# Fitting a nanobody to an anti-sigma factor antagonist

How does a binder cover a surface where greasy side chains lie among acidic ones? Burying the first kind is usually favorable, while burying the second strips away water that polar partners must replace. This site on a Bacteroidota anti-sigma factor antagonist mixes both across helices, loops and a short strand.

The target sequence is: MSFSTKKYDNYTLIVFSTDKLDAVVSPDLKAELVLINKGGEKNILIDLTSVKYCDSSGLSALLIGNRLCKEASGSFILSCLQASVQKLIVISQLDSVLTITPTLPEAIDLLFMEEIERDLDLGDLDD

The starting nanobody is: EVQLLESGGGEVQPGGSLRLSCAASGFTFSSAFMSWYRQAPGKQREWVSTITGDGYTRYAESVKGRFTISRDNAKNTLYLQMSSLRAEDTAVYYCAKPERNRGSIWYSYEYYWGQGTLVTVKP

Predicted structure:
């Protein structure tokens, strides 16, 4: 198993168990992200603790997840990146596109803040 | 520079009350989202409550009905009124301000944190 998926009330968490997010893993990850999104989940958190290597195929899968969540007015948040993966994101100029926190608890908290912000933007209390 | 300074922690009996304060400076307080977090010994930091600049609030389920977050924009101060305290509420409490692009190219969001104030609920 390259990753596991766990559904929570307000988000779905993906946790990697392999040290590589590459072309071997990327197709399965893309398929899972699409299934989660089609199932109605707009909020996805990714725990990358185990991942020591990511290539362009892996980045493509993460970008698909980001787009799916953004189009659904939800959140896509990466957490626990090792330095090698963070450097790839910066070199690829994706640090302005992808949302990253140092730890999973911070990702969960940021999700709640983003949902509050979206509720205020979408919810007119006069409605 | 953003500065957050918590105060009001201490020892309290179960069922007691405490009011935490966070003095804020270095940013436009009245428009900022402000949060309280806590960390019990040996546990991960957990979210407690958030208040928007306009005063909308959200609470963790574990504190709902017992804790009240508030702000005084004239004094640049964030508050957490805690009541019906339990042993499980024992933690270091942190004032937090989320910040986008705060000088680290490694993270899209980081939080400014205070130094924390210890709340101990004696068994």
């Amino acid at each position: 198993m390259s990753f596991s998926t766990k559904k929570y009330d307000n988000y779905t968490l993906i946790v990697f168990s392999t040290d590589k997010l590459d072309a071997v893993v990327s197709p399965d990850l893309k398929a899972e992200l699409v299934l989660i999104n089609k199932g109605g989940e707009k909020n996805i958190l990714i725990d990358l603790t185990s991942v020591k290597y990511c290539d362009s195929s892996g980045l493509s899968a993460l970008l698909i997840g980001n787009r799916l969540c953004k189009e659904a007015s939800g959140s896509f948040i990466l957490s626990c990146l090792q330095a090698s993966v963070q450097k790839l994101i910066v070199i690829s100029q994706l640090d302005s596109v992808l949302t990253i926190t140092p730890t999973l608890p911070e990702a969960i908290d940021l999700l709640f803040m983003e949902e509050i912000e979206r509720d205020l933007d979408l919810g007119d209390l006069d409605d | 520079e953003v500065q957050l300074l918590e105060s009001g922690g201490g020892e309290v009996q179960p069922g007691g009350s405490l009011r935490l304060s966070c003095a804020a400076s270095g940013f436009t307080f009245s428009s900022a989202f402000m949060s309280w977090y806590r960390q019990a010994p040996g546990k991960q930091r957990e979210w407690v409550s958030t208040i928007t600049g306009d005063g909308y609030t959200r609470y963790a389920e574990s504190v709902k009905g017992r804790f009240t977050i508030s702000r005084d924009n004239a004094k640049n101060t964030l508050y957490l009124q805690m009541s019906s305290l339990r042993a499980e509420d024992t933690a270091v409490y942190y004032c937090a301000k989320p910040e986008r692009n705060r000088g680290s190219i490694w993270y899209s969001y980081e939080y400014y944190w205070g130094q924390g104030t210890l709340v101990t609920v004696k068994p």

Every structure and binding effect described here is computed, not measured. Numbering is sequential along each chain and follows no antibody scheme. Changes are always in the binder, and each variant is made from the running best and compared with it.

## The three CDR loops

What do Phe33Tyr in CDR1, Thr52Trp in CDR2 and Trp106Leu in CDR3 do together? Predicted binding is weaker, so the start remains the running best. Neither design is placed reliably on the target, which leaves no contacts to explain the difference.

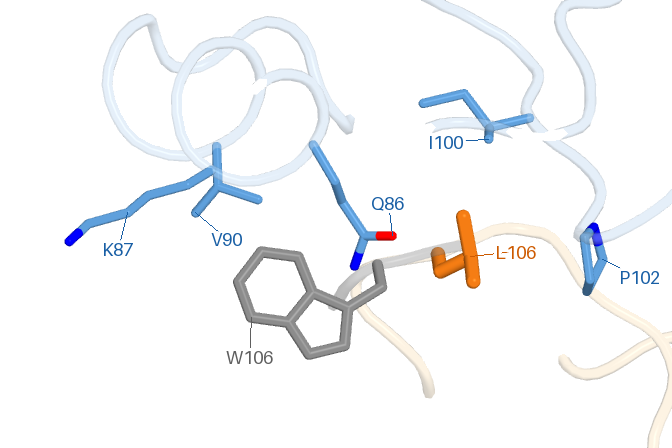
Trp106Leu is shown with the old side chain gray, the new one orange, and target residues including Gln86, Lys87 and Ile100 blue. The close-ups each come from a single predicted structure, whose polar contacts are dashed; the discussion ignores those that don't recur across predictions.

How does Ser108Met in CDR3 fare? It is expected to hurt and is dropped. A small hydroxyl side chain becomes long and nonpolar, but the binding position is still too uncertain to suggest a cause.

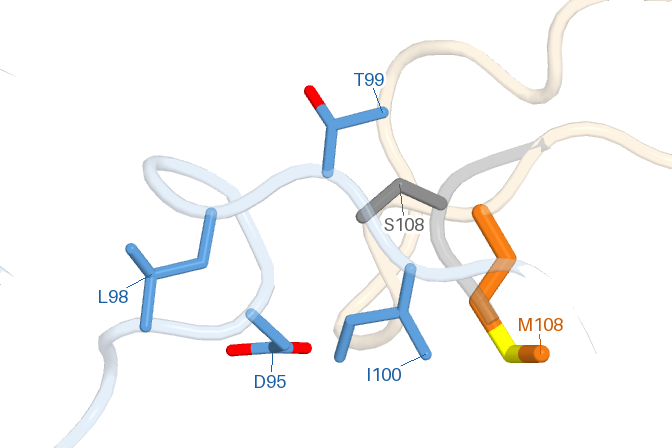
Ser108Met appears with target Asp95, Leu98, Thr99 and Ile100.

What about Phe33Tyr with Ser108Thr and Tyr111Trp? Predicted binding is far stronger, and a well-defined complex emerges. Binder Tyr33 lies against target Met113 and Glu117, hydrogen-bonding to the latter. In CDR3, Thr108 touches target Thr99 and hydrogen-bonds to the Ile100 backbone, including a link between main chains. Binder Trp111 covers target Thr101, Pro102, Glu106 and Asp109, and its indole donates a hydrogen bond to that aspartate.

Each new residue offers both carbon surface and a donor, which plausibly suits this mixed site. None can be credited alone, and all three enter the running best.

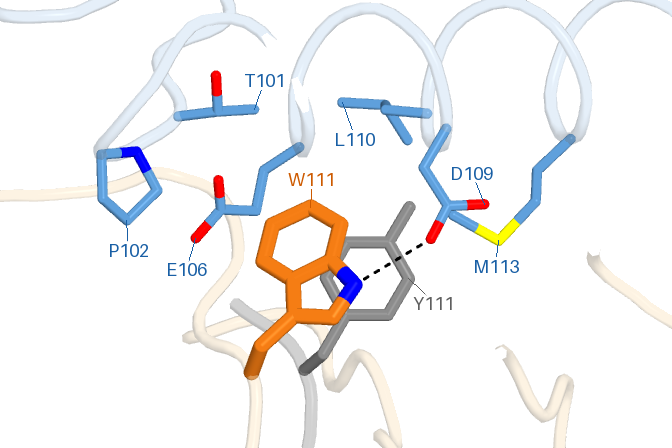
Tyr111Trp is drawn with target Thr101, Pro102, Glu106 and Asp109.

## CDR1, CDR2 and the acidic helix

What follows from Ser35Gly, Tyr56Ala and Tyr107Asn? The set is computed to be highly unfavorable, and the docking becomes uncertain. In the running best, Ser35 hydrogen-bonds to target Asp109, Tyr56 rests on target Leu120, and CDR3's Tyr107 lies along target Ile100, Thr101 and Pro102. Shrinking any of the three could contribute.

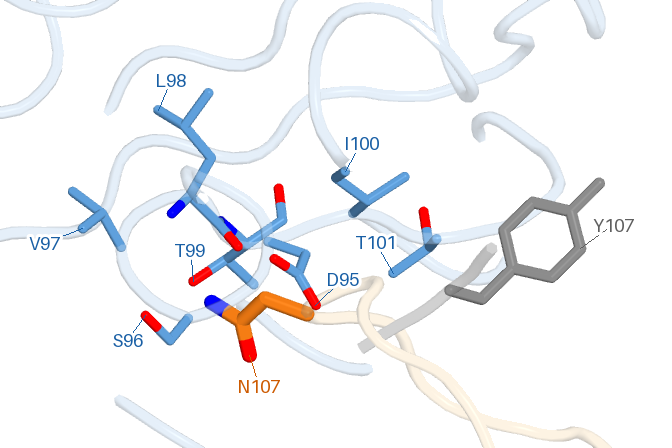
Tyr107Asn is laid onto the earlier design's pose, with target residues Asp95 through Thr101.

And Ser35Gly alone? Predicted binding is again much weaker, with no dependable placement. Glycine removes the CDR1 hydroxyl that bonds to target Asp109, which may leave a covered carboxylate short of a partner. Added backbone flexibility could also matter. Serine stays.

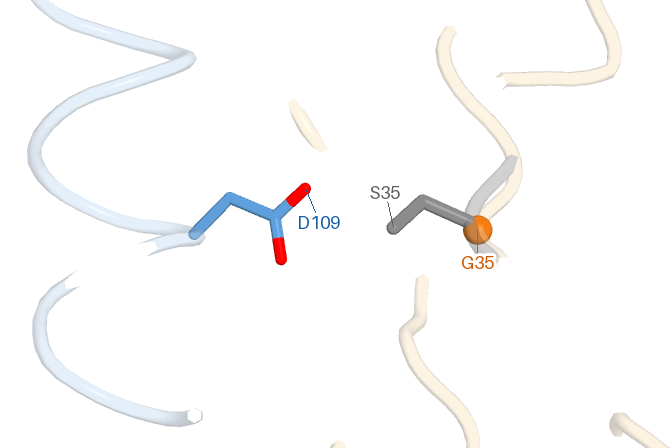
Ser35Gly is overlaid on the earlier pose beside target Asp109.

What if Ser35Gly comes with Tyr56Arg and Ile105Trp? This variant is expected to hurt greatly and has no well-defined complex. Besides losing the serine hydroxyl, it alters binder Tyr56 at target Leu120 and binder Ile105 at target Val90. The glycine could account for the loss by itself, so little is learned about its companions.

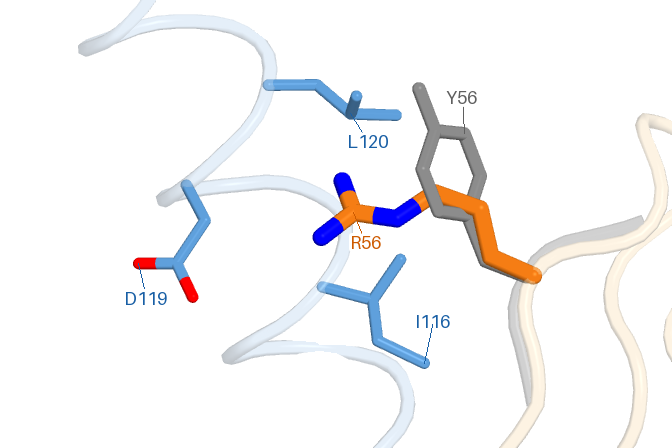
Tyr56Arg is placed on the earlier pose with target Ile116, Asp119 and Leu120.

## CDR3 around the target strand

What does Tyr109Phe do? It makes predicted binding far weaker and the docking unreliable, so tyrosine is kept. Binder Tyr109 leans on target Leu110, as phenylalanine seemingly could too. That contact does not explain why removing a hydroxyl costs so much.

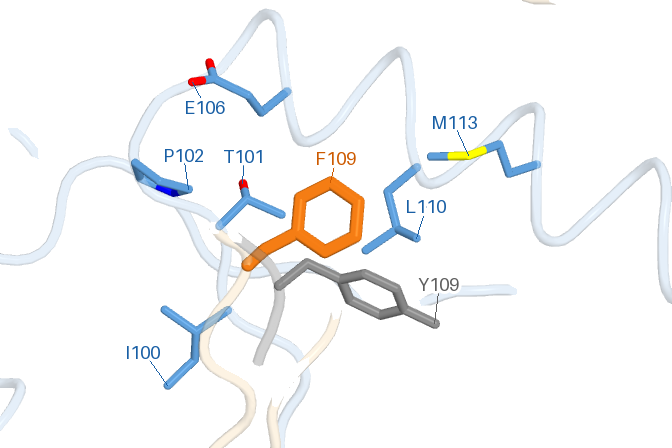
Tyr109Phe is overlaid on the earlier pose with target Glu106, Leu110 and Met113.

How does Trp106Leu fare by itself? It is expected to help and joins the running best. Tryptophan touches target Gln86 and Lys87, whereas leucine touches Gln86 and Ile100, so the smaller, branched side chain may fit better against the strand's nonpolar surface. Elsewhere, binder Tyr33 stops packing against target Glu117, and binder Ile105 leaves target Val90.

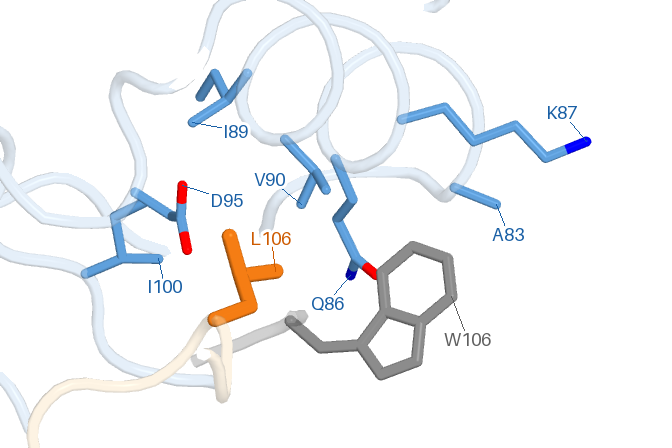
Trp106Leu appears among target residues including Gln86, Lys87, Val90 and Ile100.

What comes of combining Thr57Trp, Thr108Arg and Tyr109Ile? The result is computed to be very unfavorable, with no trustworthy arrangement of the chains. Beforehand, binder Thr57 only grazes target Phe112, binder Thr108 bonds to the strand, and binder Tyr109 meets target Leu110. Disturbing the CDR3 pair is a plausible cause, though no change is isolated.

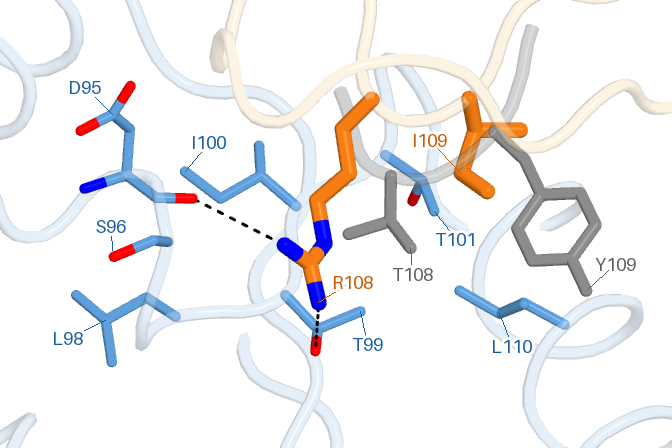
Thr108Arg and Tyr109Ile are shown with target Thr99, Ile100 and Leu110.

What is the effect of Ile105Lys? Predicted binding is much stronger, and this variant becomes the running best. The isoleucine has no consistent target contact by now, and lysine only brushes target Asp95. Binder Trp111 also gains packing against target Asp109 and loses it against Pro102. A positive charge near an acidic surface may serve better than an exposed greasy group, but the direct contact is too slight to explain the size of the gain.

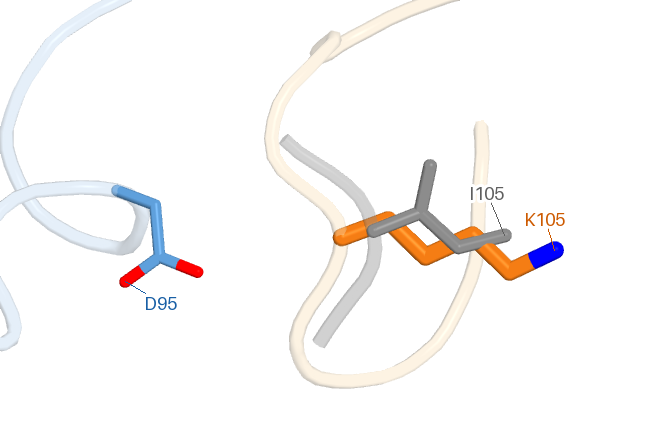
Ile105Lys is drawn with target Asp95.

## Rings and charges along the helix

What happens with Tyr33Phe? The change is computed to be unfavorable and is not kept. Phenylalanine retains target Met113 and reaches Leu125, but cannot hydrogen-bond to Glu117. The extra nonpolar contact apparently does not repay that loss.

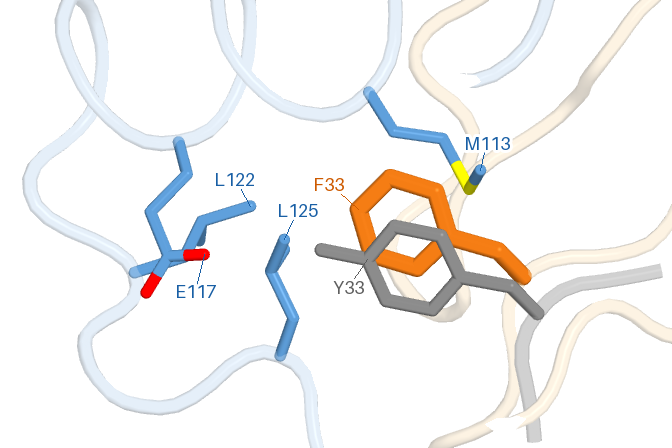
Tyr33Phe appears with target Met113, Glu117, Leu122 and Leu125.

How does Trp111Lys compare? It is expected to hurt badly, and the binder's placement becomes doubtful. Lysine might seem suited to target Glu106 and Asp109, but tryptophan covers both, along with Thr101, while hydrogen-bonding to Asp109. A flexible charged chain probably cannot replace that broad, rigid surface.

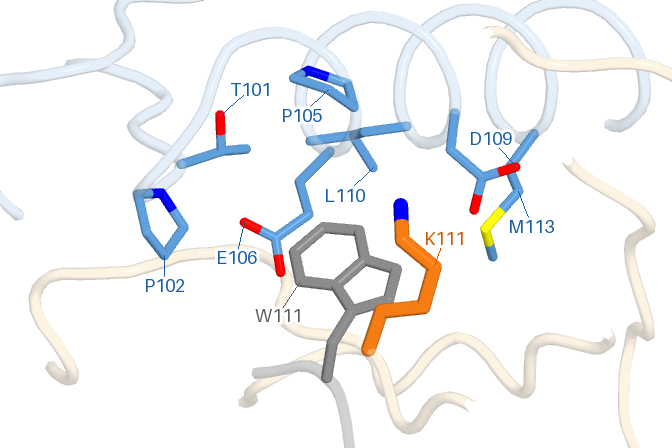
Trp111Lys is shown among target residues including Thr101, Glu106 and Asp109.

What about Tyr56His in CDR2? Predicted binding is essentially unchanged, and the running best keeps tyrosine. Histidine preserves the contact with target Leu120 and adds Ile116, which suggests that either ring can serve here.

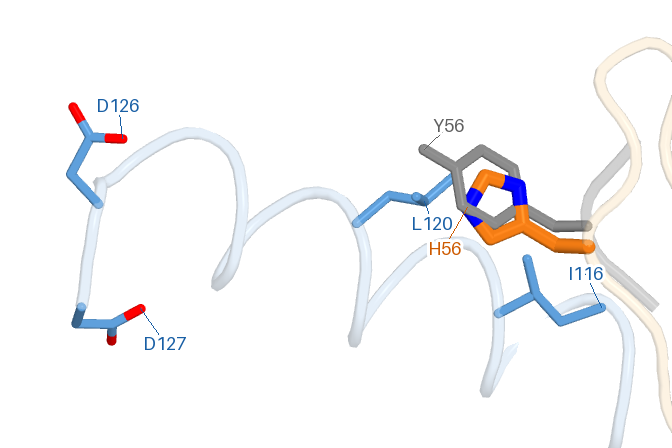
Tyr56His is drawn with target Ile116, Leu120, Asp126 and Asp127.

And Arg58Ile, in the same loop? Predicted binding is weaker, so arginine remains. Both side chains lie against target Phe112 and Ile116, but only arginine forms a salt bridge with Asp119. Losing that charge pair is the likely cost.

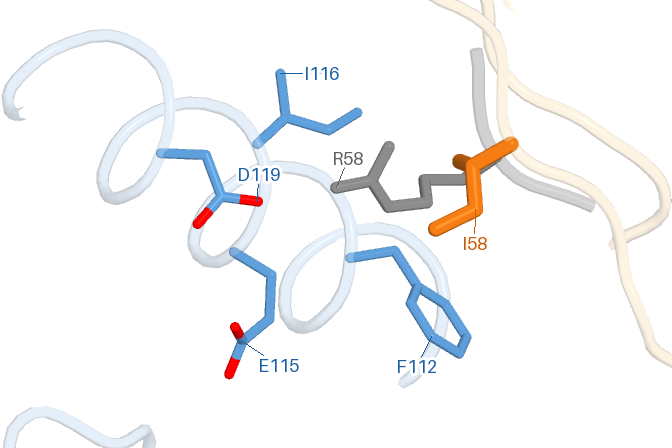
Arg58Ile appears with target Phe112, Glu115, Ile116 and Asp119.

## Across the strand and the helix

What does the reversal Leu106Trp do? It is expected to hurt, and leucine is retained. Tryptophan keeps target Gln86 but trades Ile100 for Lys87. Binder Thr108 and Tyr109 gain hydrogen bonds to the target backbone, while Tyr109 loses its contact with target Met113. The bulkier ring seems to rearrange CDR3 at a cost that those bonds do not offset.

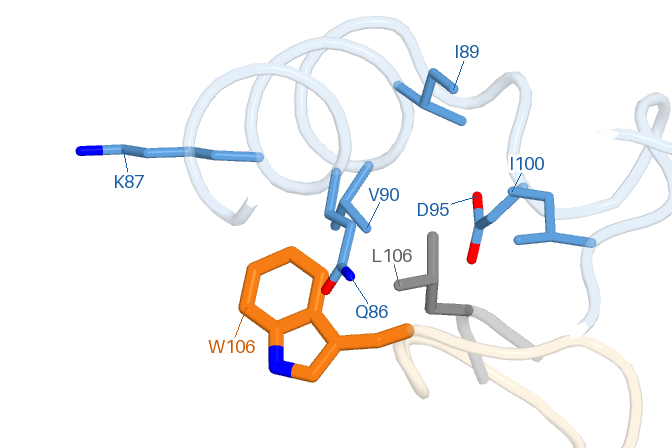
Leu106Trp is shown with target residues including Gln86, Lys87 and Ile100.

How do Tyr33Phe, Tyr56His and Lys105Ile behave together? They are computed to be strongly unfavorable. Binder Phe33 touches target Met113, Glu117 and Leu125 but makes no hydrogen bond. Binder His56 still meets target Leu120, and binder Ile105 skims target Asp95 without a charge. Binder Trp111 also loses packing against target Asp109. The single changes point to positions 33 and 105 as the likelier causes.

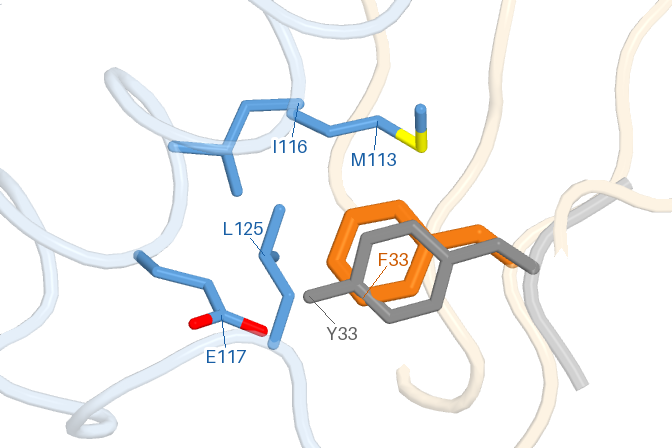
Tyr33Phe is drawn with target Met113, Ile116, Glu117 and Leu125.

What results from Thr108Tyr? Predicted binding is weaker, and threonine stays. Tyrosine holds on to target Thr99 and the main-chain pairing with Ile100, and even adds Leu110. The other hydrogen bond to the Ile100 backbone disappears, probably because only the shorter side chain holds its hydroxyl close enough.

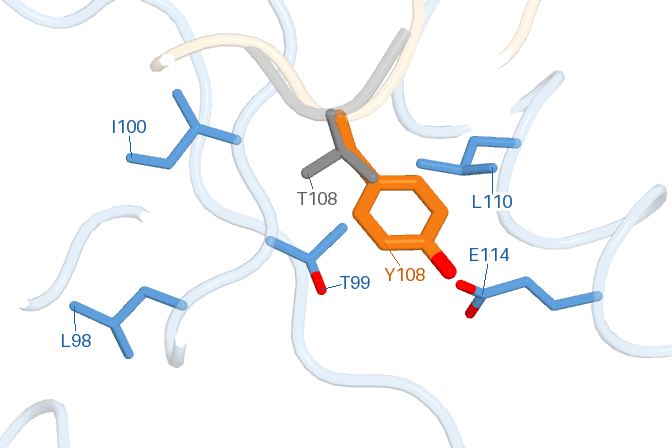
Thr108Tyr appears with target residues including Thr99, Ile100 and Leu110.

What about Thr50Ala with Thr108Asp and Tyr109Leu? The combination is expected to hurt severely, and the binder shifts on the target. In CDR2, Ala50 cannot make threonine's hydrogen bond to target Asp109. Binder Asp108 loses the strand, and binder residue 109 moves from target Leu110 and Met113 to Thr101, Pro102 and Glu106. Binder Tyr33 switches its hydrogen bond from target Glu117 to Asp109, while framework Tyr37 loses packing against target Pro105 and Asp109. Several anchors seem to give way together, so no single change can be blamed.

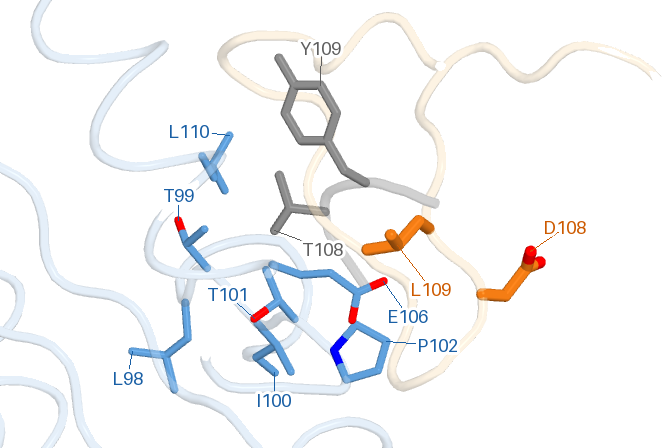
Tyr109Leu and Thr108Asp are shown with target Thr99, Ile100, Thr101, Pro102 and Glu106.

## The whole interface

The overall best design carries Phe33Tyr, Ile105Lys, Trp106Leu, Ser108Thr and Tyr111Trp. Its interface is modelled with confidence, and its predicted binding is far stronger than that of the start.

Its sequence is: EVQLLESGGGEVQPGGSLRLSCAASGFTFSSAYMSWYRQAPGKQREWVSTITGDGYTRYAESVKGRFTISRDNAKNTLYLQMSSLRAEDTAVYYCAKPERNRGSKLYTYEWYWGQGTLVTVKP

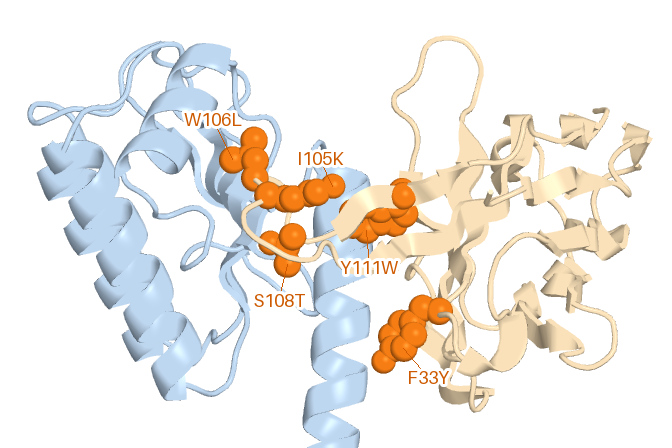
The whole final complex shows the target in pale blue, the binder in pale orange, and side chains that differ from the start as orange spheres.

What does this target want from a binder? The predictions favor surrounding target Asp109 with hydrogen-bond donors, here binder Ser35, Thr50 and Trp111 with framework Tyr37 and Trp47. Farther along the helix, they favor side chains that cover nonpolar surface and also reach an acid: binder Tyr33 at target Met113 and Glu117, and binder Arg58 at target Phe112, Ile116 and Asp119. Binder position 56 accepts tyrosine or histidine.

In CDR3, they favor lysine at 105, a modest aliphatic side chain at 106, threonine bonded to the target strand at 108, tyrosine at 109 and a broad indole at 111. They argue against removing the hydroxyls at binder positions 33, 35 and 109, losing the charge at 58, putting bulky rings at 106 or 108, and trading the ring at 111 for lysine.